# Shaping a nanobody for nucleoside 2-deoxyribosyltransferase

How does a protein cover a greasy patch when acidic groups lie right beside it? Hydrocarbon favors burial, while a carboxylate gives up water reluctantly unless offered another partner. That was the problem posed by a largely helical site on our target, nucleoside 2-deoxyribosyltransferase.

The target sequence: MAIIYIAGPMTGLKDFNRDSFYLAELALKEQGHEVRNPACLPTDWTRYEDYVEVSLVMLGQCEAAVFLPGSDKSKGAQIEKDLAERSGIPDHSQLLADVWDALNVAYIANKGVA

The starting nanobody: EVQLLESGGGLVQAGDSLRLSCAASGRTSSIKTVGWFRQAPGKEREFVAAIYLRIDITYYADSVKGRFTISRDNAKNTVYLQMNSLKPEDTAIYYCAASRSVSSRYIRRPERYNYWGQGTQVTVSS

Predicted structure:
């Protein structure tokens, strides 16, 4: 049982890619983990920096992180990945294996609308 | 427990359309995915389509892709299968199935599904 951060692309995607984050959250909770999911934050904050600050606090509460499809092309997700590596927070994205195909389908669909 | 009831089957001509409905009742909050399967006489049950109930992710068998559309109405706890350009080969009993799992592994396999309806007959004549 661990507290796991969910990282992935949001900006420029349909509905900030929330479907993908939600599916990942459900999968991790099915495995008995707690999650920190930045996609649950209110959508109406006007300053991007406030989202970044809260997300970094969430990451700092976690023992591991998972990275959704498209994270390698997301500046925000790459910043979080670099910080997790320097902080000793391992990448456990293999925990998403059972939903990985569905996560890719969602990413492609959400990217195509943007 | 969850109960599934299919409706909308019938006898139609090749080229026609039908819409099947799968109404869910009981403890439906645990259901994460719904699939449609079909079984023709003398054949094994085969996958037709599947949908996640909380996100718009769908899967189709190659034989129906472009002709069939799966959709949902969460307010009515109902999943639909719109079948267009029907062919005699689509003749079968169509079953609705539901699963408590979010896993995309084996989504095309009947064994992944926890609950089954009793089926509705679709017959497509030449």
């Amino acid at each position: 049982m661990a507290i796991i951060y969910i990282a992935g692309p949001m900006t420029g995607l349909k509905d900030f890619n929330r479907d993908s984050f939600y599916l990942a959250e459900l999968a991790l909770k099915e495995q008995g983990h707690e999650v920190r999911n930045p996609a649950c934050l209110p959508t109406d904050w006007t300053r991007y920096e406030d989202y970044v600050e809260v997300s970094l606090v969430m990451l700092g509460q976690c023992e591991a992180a998972v990275f959704l499809p498209g994270s390698d092309k997301s500046k925000g997700a790459q910043i979080e990945k670099d910080l997790a590596e320097r902080s000793g927070i391992p990448d456990h994205s293999q925990l998403l294996a059972d939903v990985w195909d569905a996560l890719n389908v969602a990413y492609i669909a959400n990217k195509g609308v943007a | 427990e969850v109960q599934l009831l299919e409706s909308g089957g019938g006898l139609v001509q090749a080229g026609d359309s039908l819409r099947l409905s799968c109404a869910a009742s009981g403890r439906t909050s645990s259901i994460k995915t719904v699939g449609w399967f079909r079984q023709a006489p003398g054949k094994e049950r085969e996958f037709v389509a599947a949908i996640y109930l909380r996100i718009d992710i769908t899967y189709y068998a190659d034989s129906v892709k472009g002709r069939f559309t799966i959709s949902r109405d969460n307010a009515k706890n109902t999943v639909y299968l719109q079948m267009n350009s029907l062919k005699p080969e689509d003749t079968a009993i169509y079953y609705c199935a539901a699963s408590r799992s979010v896993s995309s592994r084996y989504i095309r396999r009947p064994e992944r599904y926890n609950y089954w309806g009793q089926g509705t007959q679709v017959t497509v004549s030449s």

All structures and binding effects here were computed, not measured, and may be mistaken.

At the start, the nanobody's CDR2 loop lay against the target's helices, while CDR3 reached both a hydrophobic patch and the loop residue D98. Each trial made two swaps in the template, meaning the best design so far. Swapped positions always belong to the nanobody, and the residues they touch belong to the target.

1. We began with I to Y at position 55 and V to Y at position 102. I55 had rested on target D19 and L23, and V102 on L26, A27 and V99. The pair was predicted to diminish binding greatly. No reliable bound arrangement emerged, perhaps because the rings needed more room than the branched side chains they replaced.

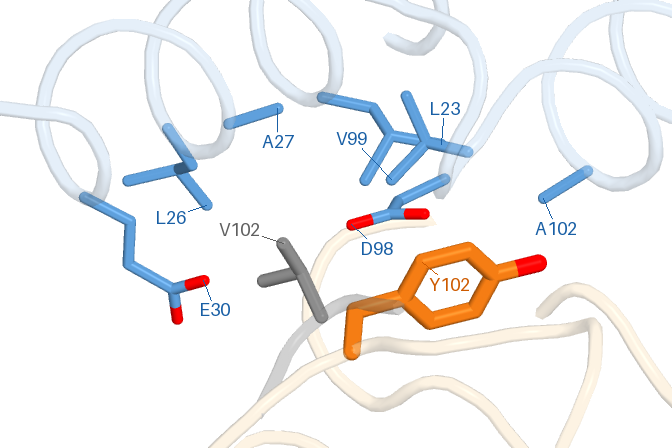
V to Y at position 102, overlaid on the earlier pose near target L26, A27 and V99, with the old side chain gray, the new orange and target residues blue. The close-ups each come from a single predicted structure, whose polar contacts are dashed; only those that persist from model to model count as bonds in the text.

2. Next came R to F at position 54 and R to N at position 105. R54 had lain against target Y22 and hydrogen-bonded to it, while R105 formed a salt bridge with D98. These swaps were predicted to boost binding, and both entered the template. F54 spread across Y22, L23 and L26, and N105 made two hydrogen bonds to D98, one between backbones. Elsewhere, nanobody K32 reached L26 and S101 bonded to E30, although I55 left L23, and Y59 and S103 lost hydrogen bonds. A nonpolar ring plausibly suited the leucines, but either swap could have supplied the gain.

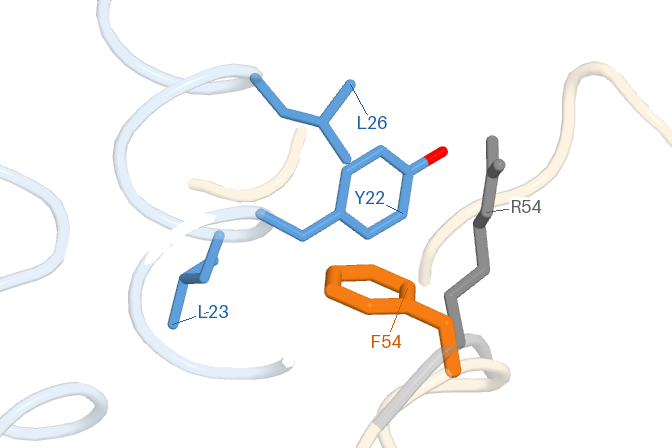
R to F at position 54, beside target Y22, L23 and L26.

3. This trial combined V to M at position 102 with S to R at position 104. V102 now touched target L23, L26, A27 and V99, its backbone bonding to E30, while S104 held the backbone of D98. A steep fall in binding was predicted. The nanobody could not be placed with confidence, suggesting that longer side chains crowded CDR3.

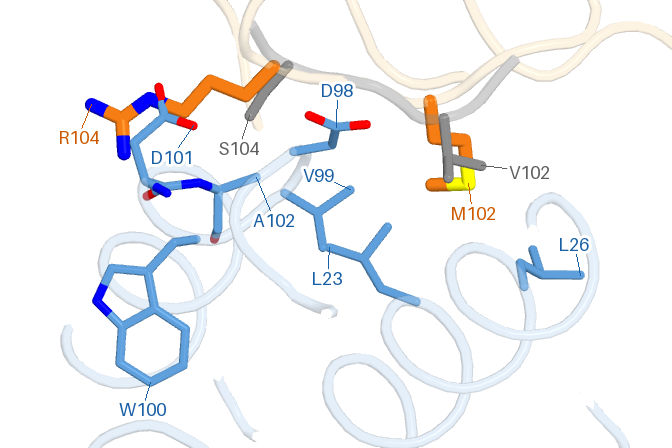
V to M at position 102 and S to R at position 104, overlaid on the earlier pose near target L23, L26 and D98.

4. F to W at position 54 came with R to L at position 100. F54 had covered target Y22, L23 and L26, whereas R100 only grazed E30. The change was predicted to be harmful. W54 kept only L26, and L100 remained peripheral. Nanobody I57 and Y59 gained contacts, but V102 left L23, and both hydrogen bonds to target E30 disappeared. The larger ring may have shifted how the loops sat.

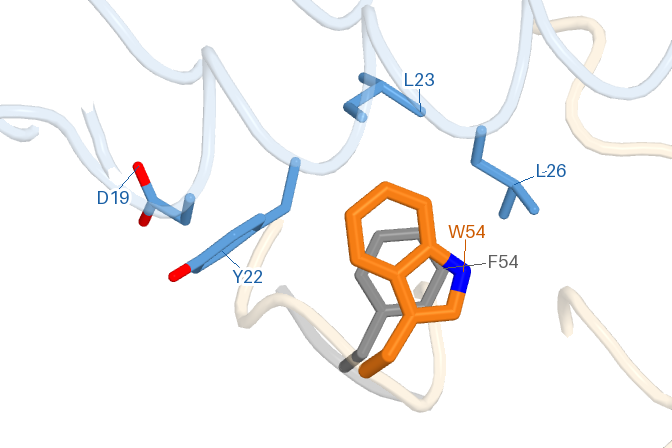
F to W at position 54, with target D19, Y22, L23 and L26.

5. The swaps here were I to P at position 55 and N to R at position 105. I55 had leaned on target D19, and N105 had bonded to D98. Together they were predicted to be very harmful, leaving no convincing complex. Proline may have distorted CDR2, though the arginine could also have contributed.

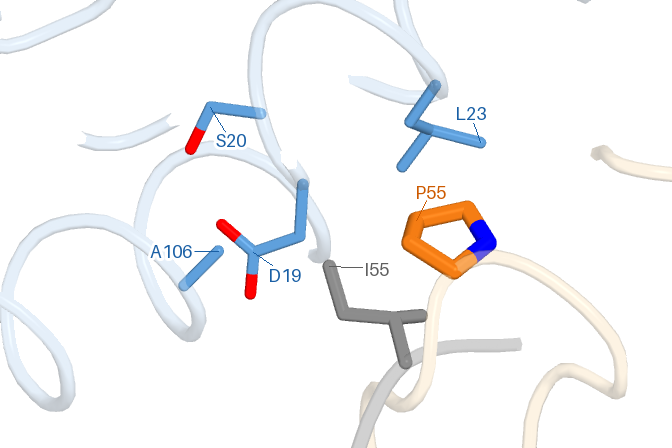
I to P at position 55, near target D19, S20 and L23.

6. F to Y at position 54 was paired with V to P at position 102. Both old residues had touched target L23 and L26. Predicted binding diminished sharply, and the placement became uncertain. Tyrosine adds a hydroxyl that is costly to bury, and proline removes a backbone hydrogen-bond donor, possibly one serving target E30.

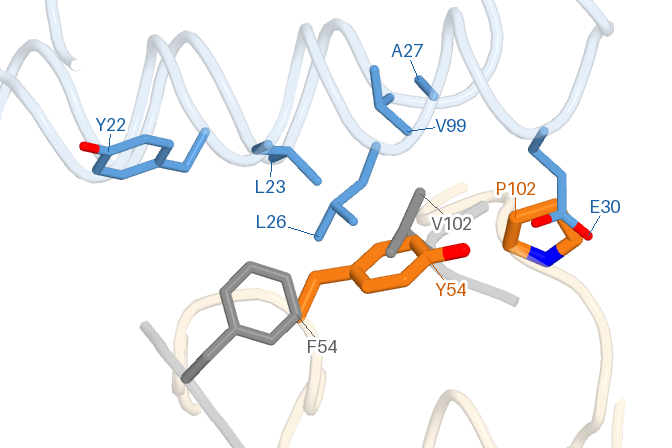
V to P at position 102 and F to Y at position 54, with target Y22, L23, L26 and E30.

7. Within CDR2, Y to V at position 52 accompanied F to Y at position 54. Y52 had contacted target A102, and F54 the patch around Y22. This was predicted to diminish binding severely. Without a dependable structure, lost coverage of A102 and an ill-placed hydroxyl both remained possible explanations.

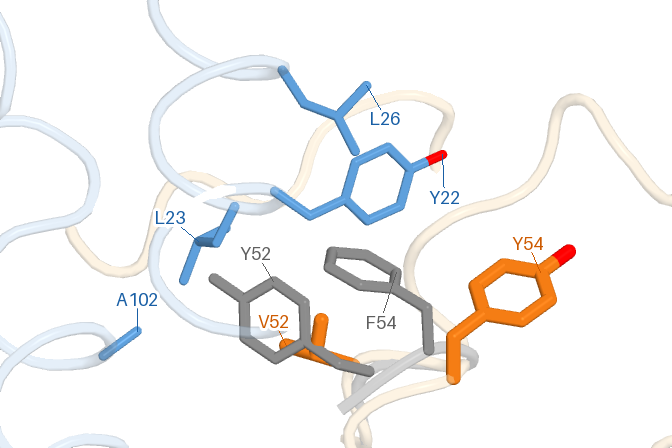
F to Y at position 54 and Y to V at position 52, overlaid on the earlier pose near target Y22, L23, L26 and A102.

8. Two serines changed next: S to G at position 101 and S to D at position 104. They had hydrogen-bonded to target E30 and D98, respectively. The predicted harm was large, and no clear binding mode remained. Glycine removed a bonding hydroxyl, while aspartate probably brought an unwelcome negative charge toward target D98 and D101.

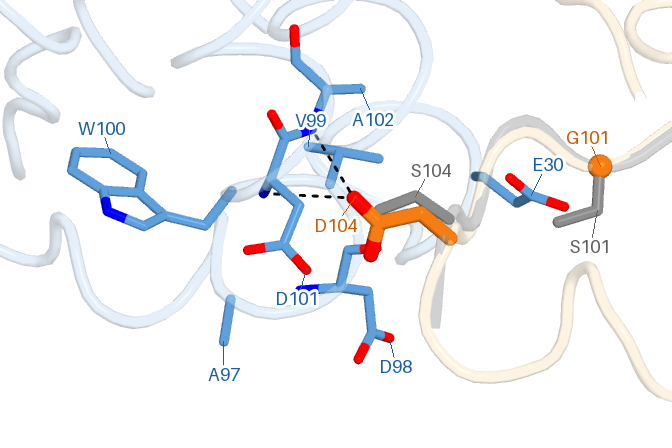
S to D at position 104 and S to G at position 101, near target E30, D98 and D101.

9. Then came I to F at position 57 and S to K at position 104. I57 had sat against target A102 and V105, and S104 against the D98 backbone. The combination was predicted to be strongly harmful, with no trustworthy arrangement. Lysine's charge suited the neighborhood in principle, but the lost hydroxyl or the added bulk may have mattered more.

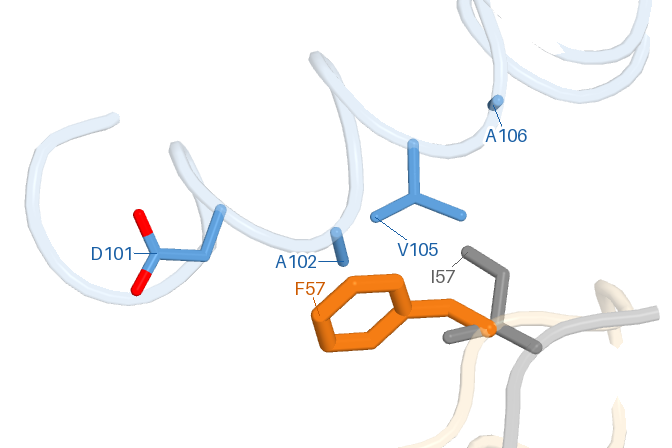
I to F at position 57, beside target A102, V105 and A106.

10. I to Y at position 55 returned, now with V to S at position 102. I55 had touched target D19, while V102 nestled among L23, L26, A27 and V99. Binding was predicted to drop steeply, and the complex was unresolved. Serine would offer that hydrophobic patch little, although the tyrosine may have shared the blame.

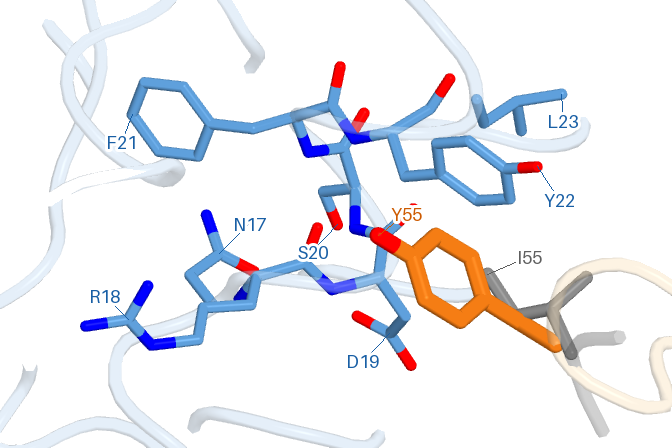
I to Y at position 55, overlaid on the earlier pose near target D19, Y22 and L23.

11. K to Q at position 32, in CDR1, joined S to Y at position 104. K32 had lain against target L26, and S104 had bonded to D98. These swaps were predicted to diminish binding greatly. No reliable contacts could be read, but a ring might fit poorly where two backbones approached so closely.

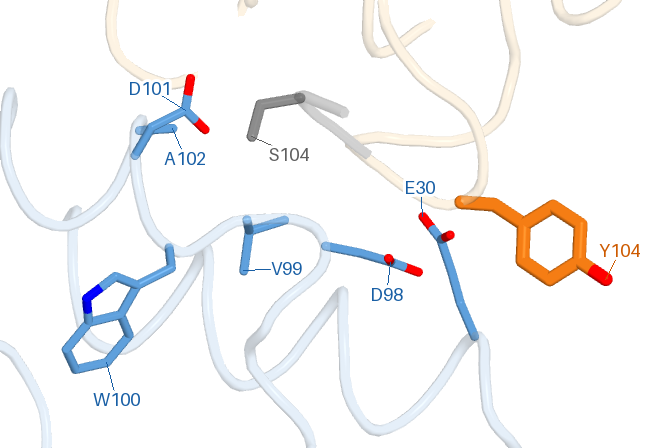
S to Y at position 104, overlaid on the earlier pose near target D98, V99 and D101.

12. This trial introduced S to R at position 101 and N to R at position 105. The old residues had hydrogen-bonded to target E30 and D98, respectively. The pair was predicted to be harmful. R101 merely brushed E30, while R105 kept the backbone bond and formed a salt bridge with D98. Opposite charges apparently did not make up for short, well-placed polar groups.

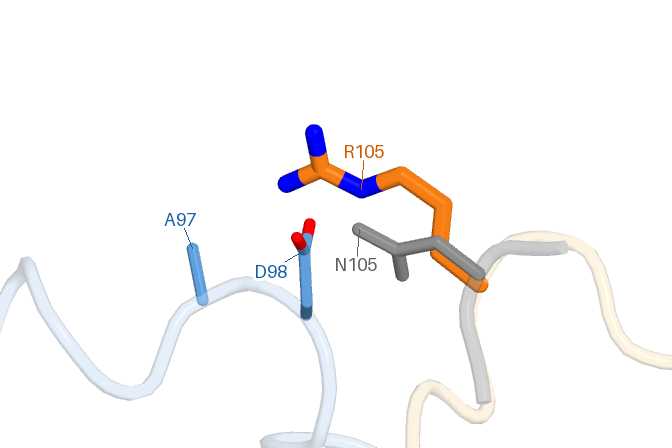
N to R at position 105, beside target A97 and D98.

13. I to M at position 57 was tried with N to Y at position 105. I57 had covered target A102 and V105, and N105 had engaged D98. The prediction was for much diminished binding, without a settled placement. Methionine's flexibility or the loss of asparagine's compact amide could have been responsible.

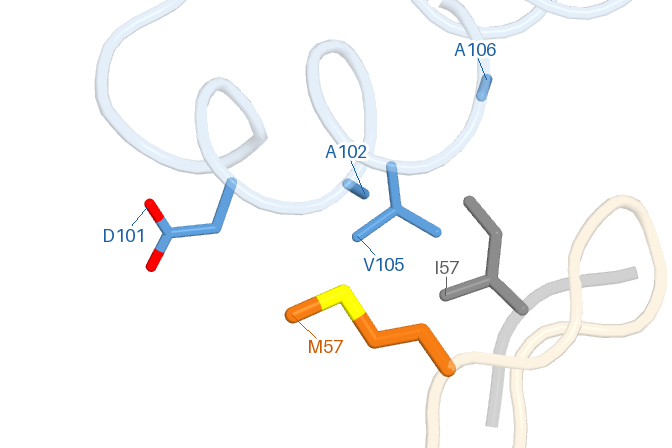
I to M at position 57, near target A102, V105 and A106.

14. Next were I to L at position 57 and V to I at position 102. I57 had met target A102 and V105, and V102 the patch around A27. Even this conservative pair was predicted to be very harmful, yielding no credible complex. Both positions stayed hydrophobic, so branching or size probably mattered at one or both.

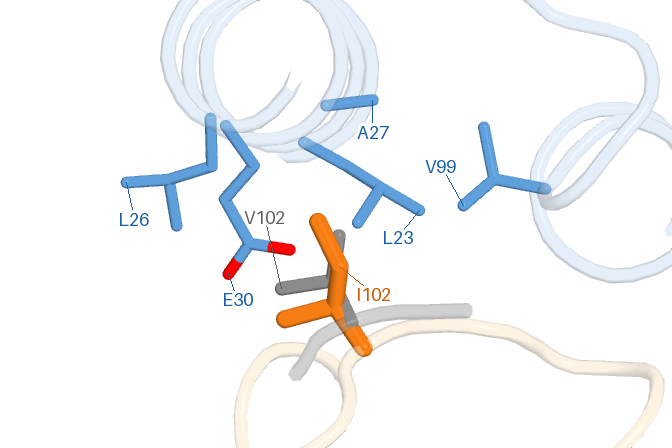
V to I at position 102, among target L23, L26, A27 and V99.

15. Y to W at position 59 came with S to R at position 103. Y59 had only skimmed target D101 and A102, and S103 had scarcely reached D98 and V99. The swaps were predicted to boost binding greatly, and both joined the template. W59 remained marginal, but R103 now rested against D98. Nanobody Y52 and I55 gained contact with L23, while V102 lost V99. Positive charge near D98 may have helped, though no salt bridge appeared, and these modest changes did not fully explain the gain.

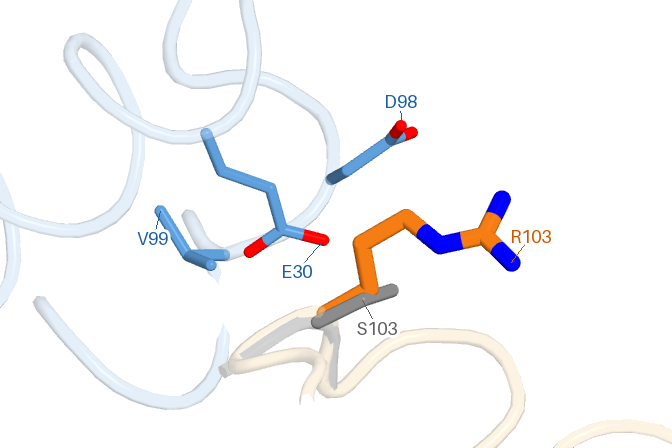
S to R at position 103, with target E30, D98 and V99.

16. The new template received F to Y at position 54 and W to Y at position 59. F54 had spanned target Y22, L23 and L26, while W59 grazed D101 and A102. Predicted binding fell sharply. Y54 retained only Y22, Y59 stayed marginal, and nanobody Y52 lost L23. The hydroxyl may have drawn the ring at 54 off the leucines, but losing tryptophan could also have counted.

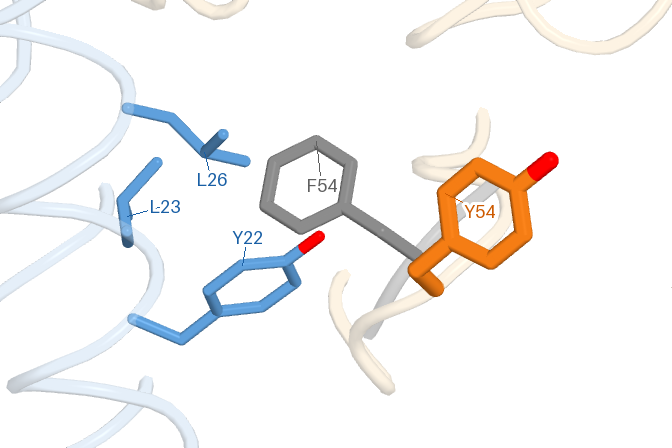
F to Y at position 54, beside target Y22, L23 and L26.

17. Y to F at position 52 was combined with I to F at position 57. Y52 had touched target L23 and A102, and I57 had touched A102 and V105. This was predicted to be severely harmful, with no dependable bound structure. Crowding at 57 would also fit trial 9, though neither trial isolated that swap.

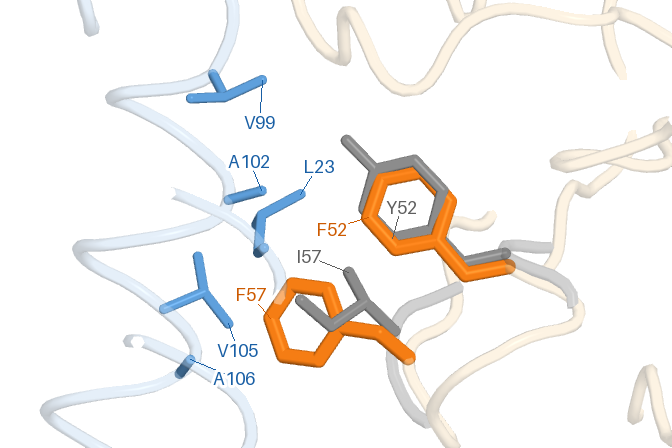
I to F at position 57 and Y to F at position 52, near target L23, A102 and V105.

18. F to R at position 54 and N to R at position 105 restored two starting residues. F54 had covered target Y22, L23 and L26, and N105 had bonded to D98. The reversal was predicted to diminish binding greatly, and the nanobody had no convincing placement. The direction agreed with trial 2, although the contacts did not explain why arginines accommodated at the start fared so badly here.

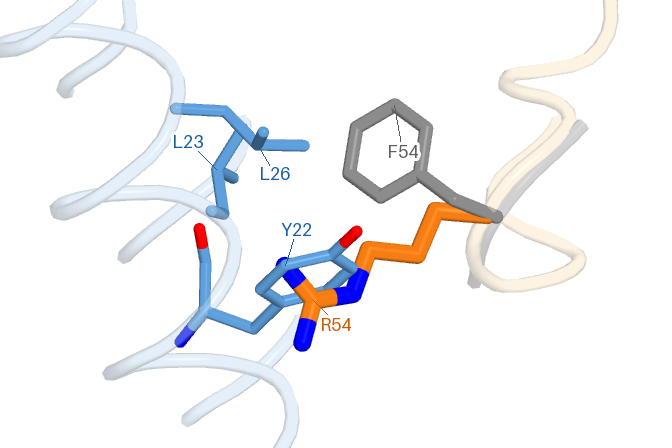
F to R at position 54, overlaid on the earlier pose near target Y22, L23 and L26.

The best design was therefore that of trial 15, carrying F54, W59, R103 and N105. Its interface was modelled with confidence, and it was predicted to bind far better than the starting nanobody.

Its sequence: EVQLLESGGGLVQAGDSLRLSCAASGRTSSIKTVGWFRQAPGKEREFVAAIYLFIDITWYADSVKGRFTISRDNAKNTVYLQMNSLKPEDTAIYYCAASRSVRSNYIRRPERYNYWGQGTQVTVSS

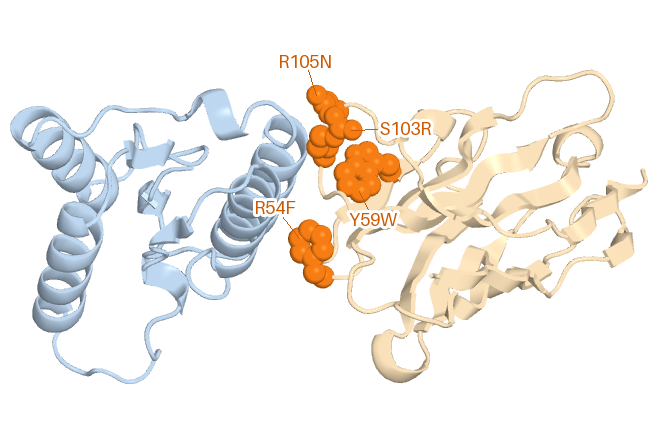
The final complex, with the target pale blue, the nanobody pale orange and side chains that differ from the start as orange spheres.

So what did this target want? The predictions favored closely fitted nonpolar groups on its helices: phenylalanine at nanobody position 54 over target Y22, L23 and L26, and valine at 102 against L23, L26 and A27. The nanobody's Y52, I55 and I57 extended that surface. For the acids, they favored small polar residues, with S101 bonding to target E30, S104 to D98 and D101, and N105 to D98. At the margins, tryptophan at 59 and arginine at 103 were favored as a pair.

Because swaps always came in twos, the warnings about single positions remained inferences. Still, the predictions ran against tyrosine, tryptophan or arginine at 54, against reshaping 55, 57 or 102, and against bulk or charge at 104. Nor did they reward arginine merely for being near an acid: at 101 and 105, they favored short side chains making direct hydrogen bonds.